The target, ribosome-binding factor A from Thermotogae: MASSYRKEMLESEIKKVLTVTLSSYTSYNDSLGMVSIVRVELTKDKRFATVFVSLMGPDESKKKLVKRLNEDKGIFRTAIAKNIRLFKAPEIRFKEDIGIEASLRVAQLLEKIERERTNTKDE

The starting binder, a nanobody: DVQLVESGGGLVQAGGSLRLSCAASGFTFSNYYMYWGRQAPGKGREWVSGINSNGSYTAYASSVKGRFTISRDNAKNTLYLQMNNLKPEDTALYYCVKDAASVYDDDDDDDEEDYWGQGTQVTVSS

Here is the predicted structure of the unmutated complex.
Amino acid sequence: MASSYRKEMLESEIKKVLTVTLSSYTSYNDSLGMVSIVRVELTKDKRFATVFVSLMGPDESKKKLVKRLNEDKGIFRTAIAKNIRLFKAPEIRFKEDIGIEASLRVAQLLEKIERERTNTKDE
Amino acid sequence: DVQLVESGGGLVQAGGSLRLSCAASGFTFSNYYMYWGRQAPGKGREWVSGINSNGSYTAYASSVKGRFTISRDNAKNTLYLQMNNLKPEDTALYYCVKDAASVYDDDDDDDEEDYWGQGTQVTVSS
Repeated sequence: MASSYRKEMLESEIKKVLTVTLSSYTSYNDSLGMVSIVRVELTKDKRFATVFVSLMGPDESKKKLVKRLNEDKGIFRTAIAKNIRLFKAPEIRFKEDIGIEASLRVAQLLEKIERERTNTKDE
Repeated sequence: DVQLVESGGGLVQAGGSLRLSCAASGFTFSNYYMYWGRQAPGKGREWVSGINSNGSYTAYASSVKGRFTISRDNAKNTLYLQMNNLKPEDTALYYCVKDAASVYDDDDDDDEEDYWGQGTQVTVSS
């Protein structure tokens, strides 16, 4: 429980840094479509980060974009190292966020359950 | 020895404000993420807010976002929580919390628990 606070905060911090970096990256590269970062997942040891992105366009274009982001992952890792005080910046891997509607529905259900538990238990 | 000494709690009417302070000693304060936690009567401990080591990033539980502001002063080794528009459900013992690991530690070998202070009581009356 206690160790998850920093992991969650770091995931959010990394998302913020990479969102700015991605904006600059896409402005510089006309061939990229609309890309946004959905979430960042760190491993427990914080050595690896999976960066889930949302993409617009045909499936072939999405695969090409993800491949291109992964080829340039060093740019994004450098941005983390420069902007976040860490022992070592995590290794980065970009993946397409698939099933975002299903994930949102599950998250909404969990939030509803948590509100009901909190209200019922006076929390 | 690590010490976290919370102060600033008290009895306040709903809609009121309080500012909590936490004086930290026994560690290099500026190398650690810090948190505020709370425990309402008959409830488990709940994370309220967090701040990274240099104060450039803050996060809040959804129940307090927009009402509470975490901050730190690394020159004074002090953590703060500004609580505005207080509600009866904010009634709890509020704890200053030090993350177990410094930002320079390798976390894969670290099973240590975060350090919790003694707490300061906040009571919000209707």

The site combines helical target residues (Y5, R6, M9, L10, S12, E13, K16) with loop residues (A2, S3, K44 to R47, I84 to F87). Numbering is sequential along each chain, without an antibody scheme. The structures and binding effects described here are computed, never measured. Every substitution is in the binder, and each variant is built on and compared with the reference, the best design so far.

## Position 52

In CDR2, N52 hydrogen-bonds to target E13 and rests against it. Is N52D predicted to improve binding over the reference?

No, predicted binding declines sharply, and no reliable complex emerges. Aspartate probably fails because it replaces a hydrogen-bond donor with a negative charge beside a glutamate.

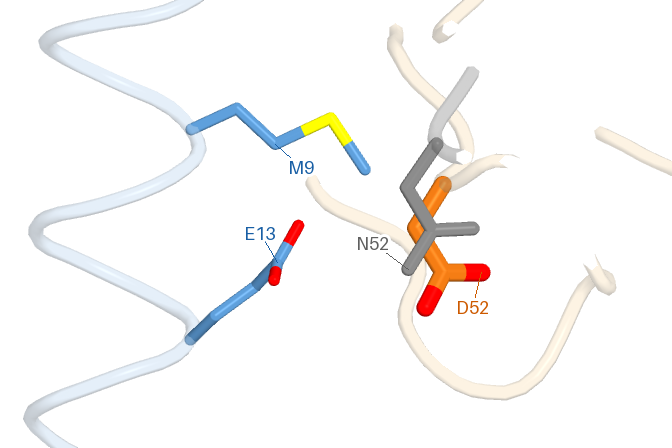
N52D near target M9 and E13, with the old side chain gray, the new one orange and target residues blue. Only one of the repeated predictions is pictured each time, with dashes for its possible hydrogen bonds; a bond that most other predictions lack is treated as absent in the text.

## Positions 101, 108 and 114

In CDR3, A101 grazes target R6, and D114 grazes target A2, S3 and Y5. D108 forms a salt bridge with target R47 but lies near the like-charged D45. What is the expected outcome of A101G, D108T and D114N together?

Probably improved binding, so this variant becomes the reference. T108 packs against target D45 and R47, positions 101 and 114 keep their faint contacts, and binder N54 now meets target R85. Relief of repulsion from D45 may help, though no substitution can be credited alone.

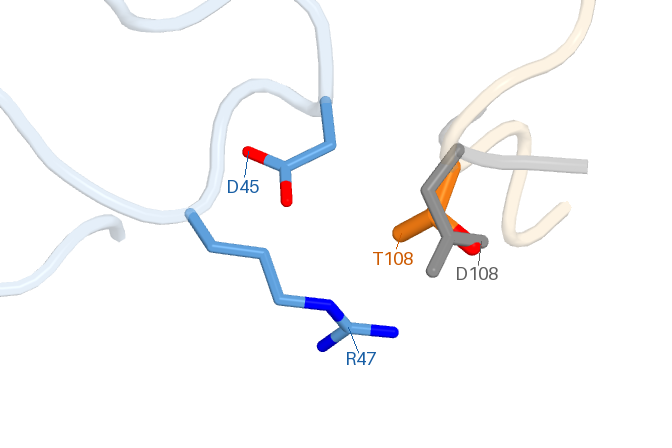
D108T with target D45 and R47.

## Positions 50, 108 and 109

G50 in CDR2 brushes target M9. In CDR3, T108 lies against target D45 and R47, while D109 has no steady partner. Do G50V, T108K and D109E leave predicted affinity intact?

No, predicted affinity drops steeply, with no dependable pose. Valine might crowd the space near M9, or lysine might repel R47, but their effects cannot be separated.

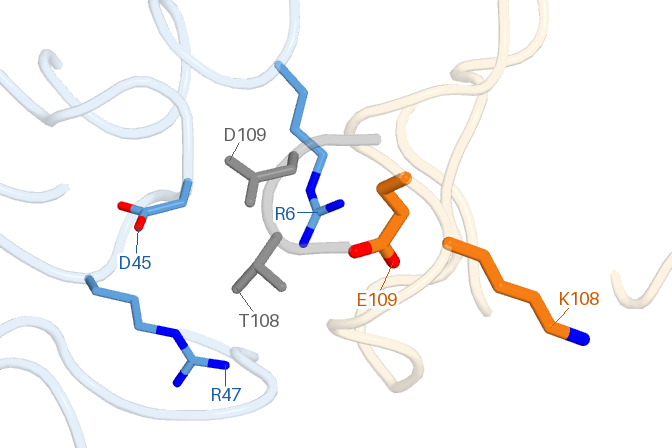
T108K and D109E laid onto the earlier pose, with target R6, D45 and R47.

## Position 54

N54 in CDR2 leans on target R85. N54G: keep or toss, on predicted binding?

Either, since modelled binding is about the same; the reference retains asparagine. Glycine scarcely reaches R85, suggesting that this contact contributes little.

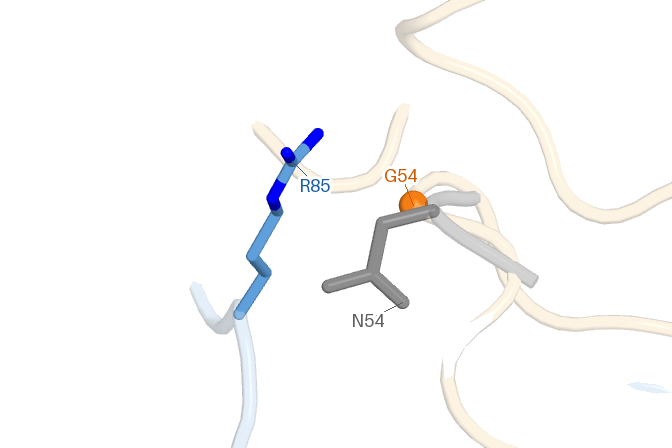
N54G with target R85.

## Positions 53, 106 and 111

S53 in CDR2 skims target R85. In CDR3, D106 pairs with target R47 and packs against F87, while D111 pairs with target K44. Does a variant with S53R, D106W and D111N hold the target more tightly?

Seemingly not; its predicted grip loosens greatly, and no convincing pose remains. Removing the acids and adding an arginine plausibly suits these basic target loops poorly, although tryptophan's bulk could also matter.

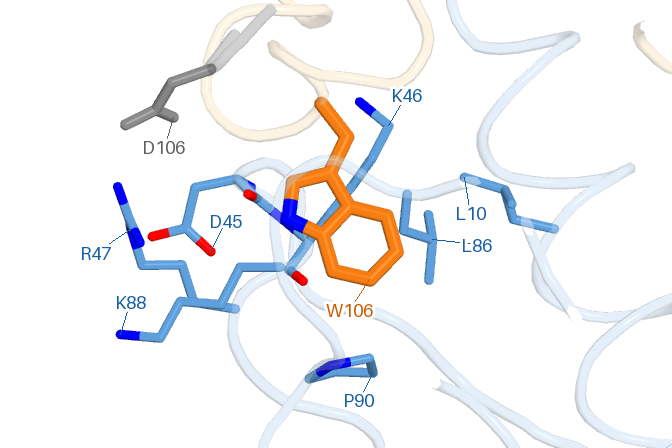
D106W laid onto the earlier pose, with target L10, D45, K46, R47, L86, K88 and P90.

## Position 57

Y57 in CDR2 lies across target M9, S12, E13 and K16. Is Y57F an improvement over the reference?

Yes, a predicted improvement, and it is carried forward. Phenylalanine covers the same residues, while binder D107 loses its salt bridge to target R6 and binder T108 leaves target D45. These contacts do not explain the gain. Perhaps the ring does the useful packing, and dropping the hydroxyl avoids the cost of shielding it from water.

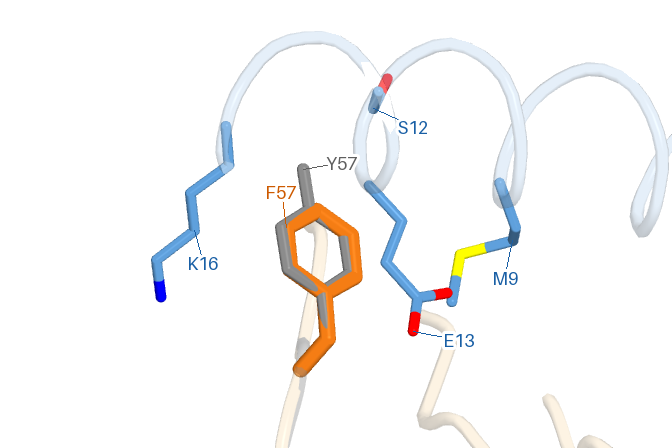
Y57F with target M9, S12, E13 and K16, the old binder laid onto the new pose.

## Position 103

V103 in CDR3 makes a backbone-to-backbone hydrogen bond with target F87. Is V103T predicted to bind better than the reference?

No, predicted binding falls a long way. T103 loses that bond and only grazes target R6, R85, L86 and F87. Binder S53 and Y104 gain contacts with target R85, but binder D106 and W116 lose theirs with target R47 and Y5. Threonine is similar in shape, so its polarity may be what unsettles the loop.

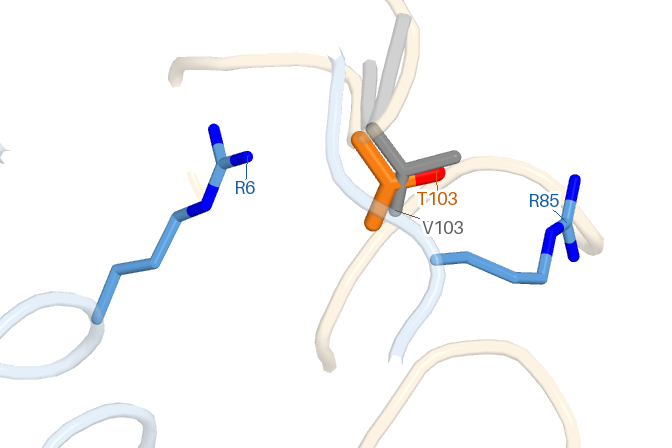
V103T with target R6 and R85.

## Position 102

S102 in CDR3 hydrogen-bonds through its backbone to target R6. What is the expected binding outcome of S102W?

Probably much diminished binding, as the complex cannot be modelled with confidence. Tryptophan has the same backbone groups, so lack of room for a large side chain is the likelier cause.

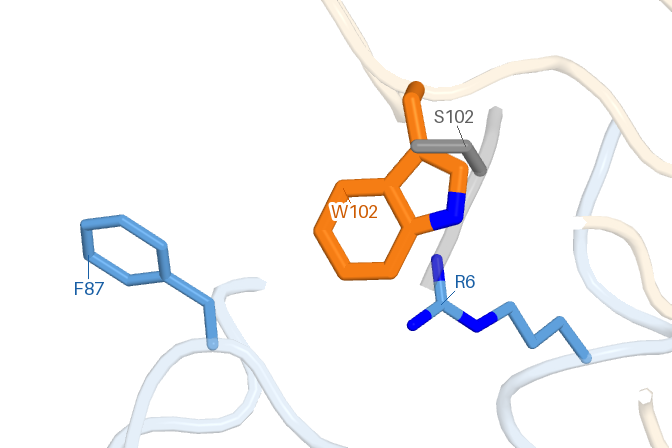
S102W laid onto the earlier pose, with target R6 and F87.

## Position 105

D105 in CDR3 makes only glancing contact with target F87. Does D105E leave affinity intact?

Yes, predicted affinity is essentially intact, and the reference stands. Glutamate touches F87 just as lightly, so this peripheral position appears to accept either acid.

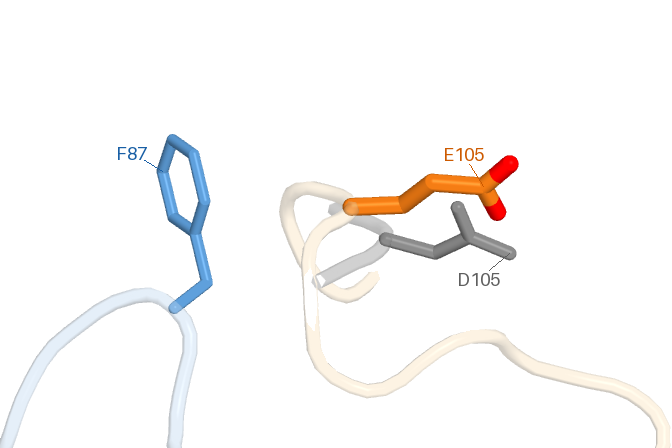
D105E with target F87.

## Positions 54, 57 and 114

N54 now just brushes target R85, F57 covers target M9, S12, E13 and K16, and N114 skims target S3 and Y5. N54E, F57N and N114D together: keep or toss?

Toss; predicted binding worsens. N57 packs against target E13 and hydrogen-bonds to K16 but gives up M9 and S12. E54 still only brushes R85, and D114 has no steady contact. Binder D106 and D110 lose salt bridges to target R47 and K46, and binder W116 trades target Y5 for M1. Losing the ring is a plausible cause, though it is not tested alone.

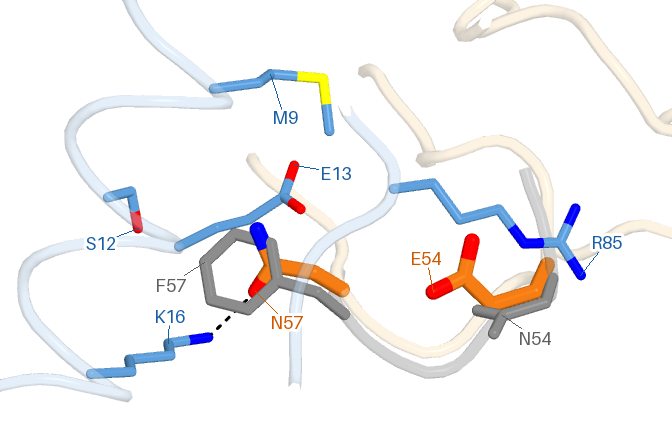
F57N and N54E with target M9, S12, E13, K16 and R85.

## Position 33

Y33 in CDR1 packs against target R6 and M9 and hydrogen-bonds to E13. Does the Y33Q variant hold on more tightly?

Seemingly not; its modelled grip is far looser, with no trustworthy pose. Glutamine can donate a hydrogen bond, but probably cannot match tyrosine's reach and broad packing surface.

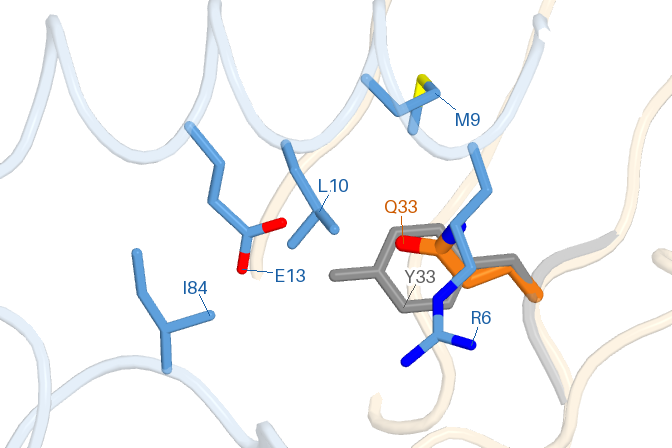
Y33Q laid onto the earlier pose, with target R6, M9, L10, E13 and I84.

## Position 35

Y35 in CDR1 rests on target Y5 and hydrogen-bonds to the backbone of R6. Is Y35W an improvement over the reference?

No, it is a large predicted step backward, and the binder finds no clear placement. Being aromatic seems insufficient here, as tryptophan is bulkier and lacks tyrosine's hydroxyl.

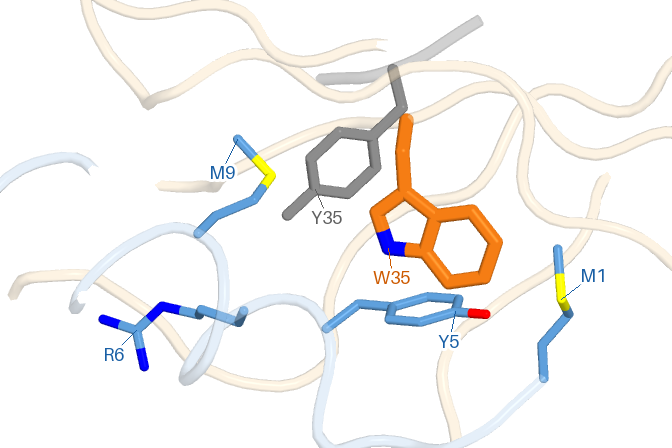
Y35W with target M1, Y5, R6 and M9.

## Position 104

Y104 in CDR3 lightly touches target R85 and F87. Is Y104E predicted to improve binding over the reference?

Yes, predicted binding improves, making this the new reference. E104 forms a salt bridge with target R85, which also gains hydrogen bonds from binder N31 and the backbone of S30. Binder D107 regains its bridge to target R6, while binder S102 and D110 lose their bonds to target R6 and K46. A complementary charge likely serves the arginine better than a loosely placed ring.

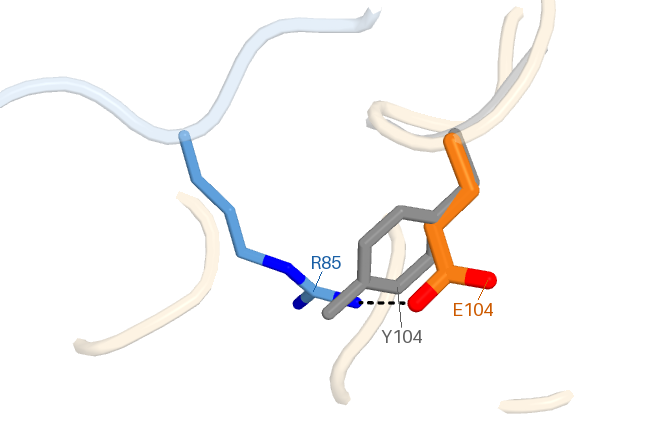
Y104E with target R85.

## Position 30

S30 in CDR1 hydrogen-bonds through its backbone to target R85. What is the expected binding outcome of S30Q?

Probably unchanged binding, so serine stays. Q30 keeps the bond, presumably because it does not depend on the side chain.

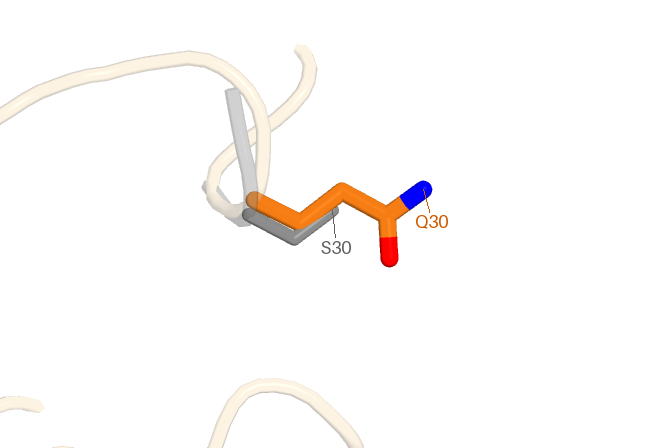
S30Q, with no target residue close enough to be drawn.

## Positions 102, 106 and 111

S102 now only grazes target R6, and D111 grazes target K44. D106 pairs with target R47 and lies against F87. Do S102R, D106S and D111E leave affinity intact?

No, predicted affinity drops heavily, and no credible complex forms. Arginine could crowd or repel R6, and serine cannot form the salt bridge with R47. Both ideas fit earlier variants, but neither is isolated here.

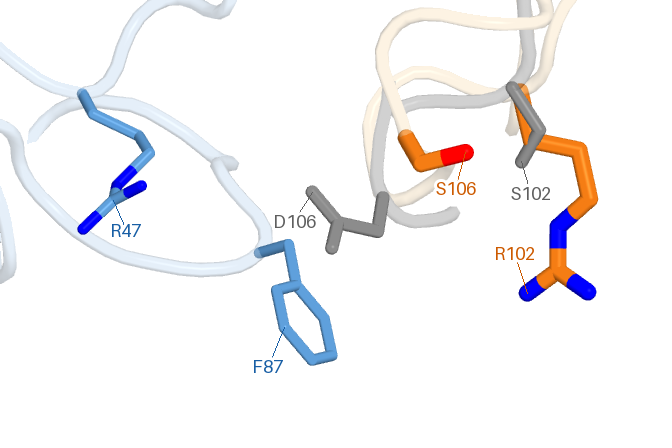
D106S and S102R with target R47 and F87.

## Position 101

G101 in CDR3 has only faint contact with target R6. G101A: keep or toss, on predicted binding?

Either; modelled binding is about level, and glycine remains. Alanine touches R6 just as faintly, hinting that the earlier joint gain owes more to D108T, D114N or both.

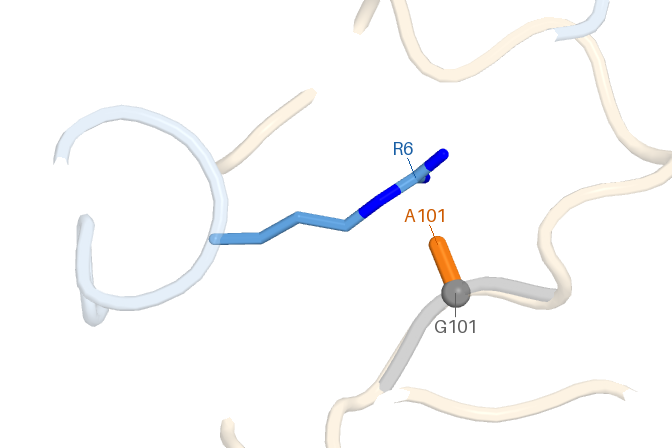
G101A with target R6, the old binder laid onto the new pose.

## What the target wants

The best design overall carries Y57F, A101G, Y104E, D108T and D114N, and is predicted to bind far better than the start: DVQLVESGGGLVQAGGSLRLSCAASGFTFSNYYMYWGRQAPGKGREWVSGINSNGSFTAYASSVKGRFTISRDNAKNTLYLQMNNLKPEDTALYYCVKDAGSVEDDDTDDDEENYWGQGTQVTVSS

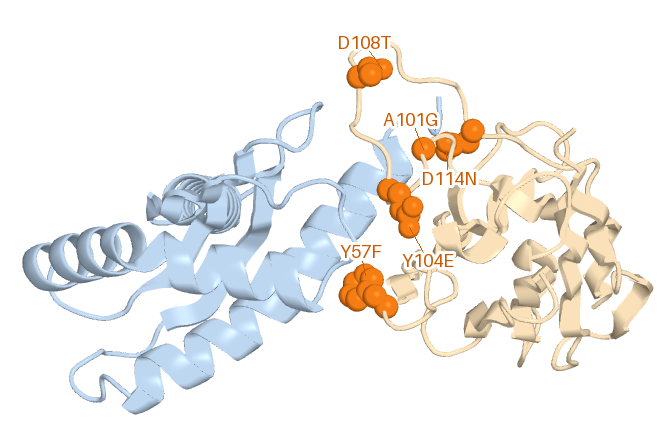
The whole final complex, target pale blue and binder pale orange, with side chains that differ from the start as orange spheres.

On the target's helical face, the predictions favor tyrosines at binder positions 33 and 35, which combine packing with hydrogen bonds, phenylalanine at 57, and a neutral donor, N52, beside target E13. In the final model, binder W47 and W116 also rest on target Y5, binder D99 on R6, and binder N114 hydrogen-bonds to the backbone of A2.

At the target's basic residues, they favor well-placed acids: binder E104 for R85, D106 for R47, and D107 for R6 and K46, with neutral T108 in place of an acid near target D45. Binder position 103 is best left as nonpolar valine, its backbone bonded to target F87, and 102 left small. Positions 30, 54, 101 and 105 tolerate the single substitutions tried.

The predictions disfavor an acid facing target E13, bulk at binder 35 or 102, polarity at 103 and loss of the ring at 33. Losing the ring at 57 or the acid at 106 also looks unfavorable, though that evidence comes only from combined substitutions.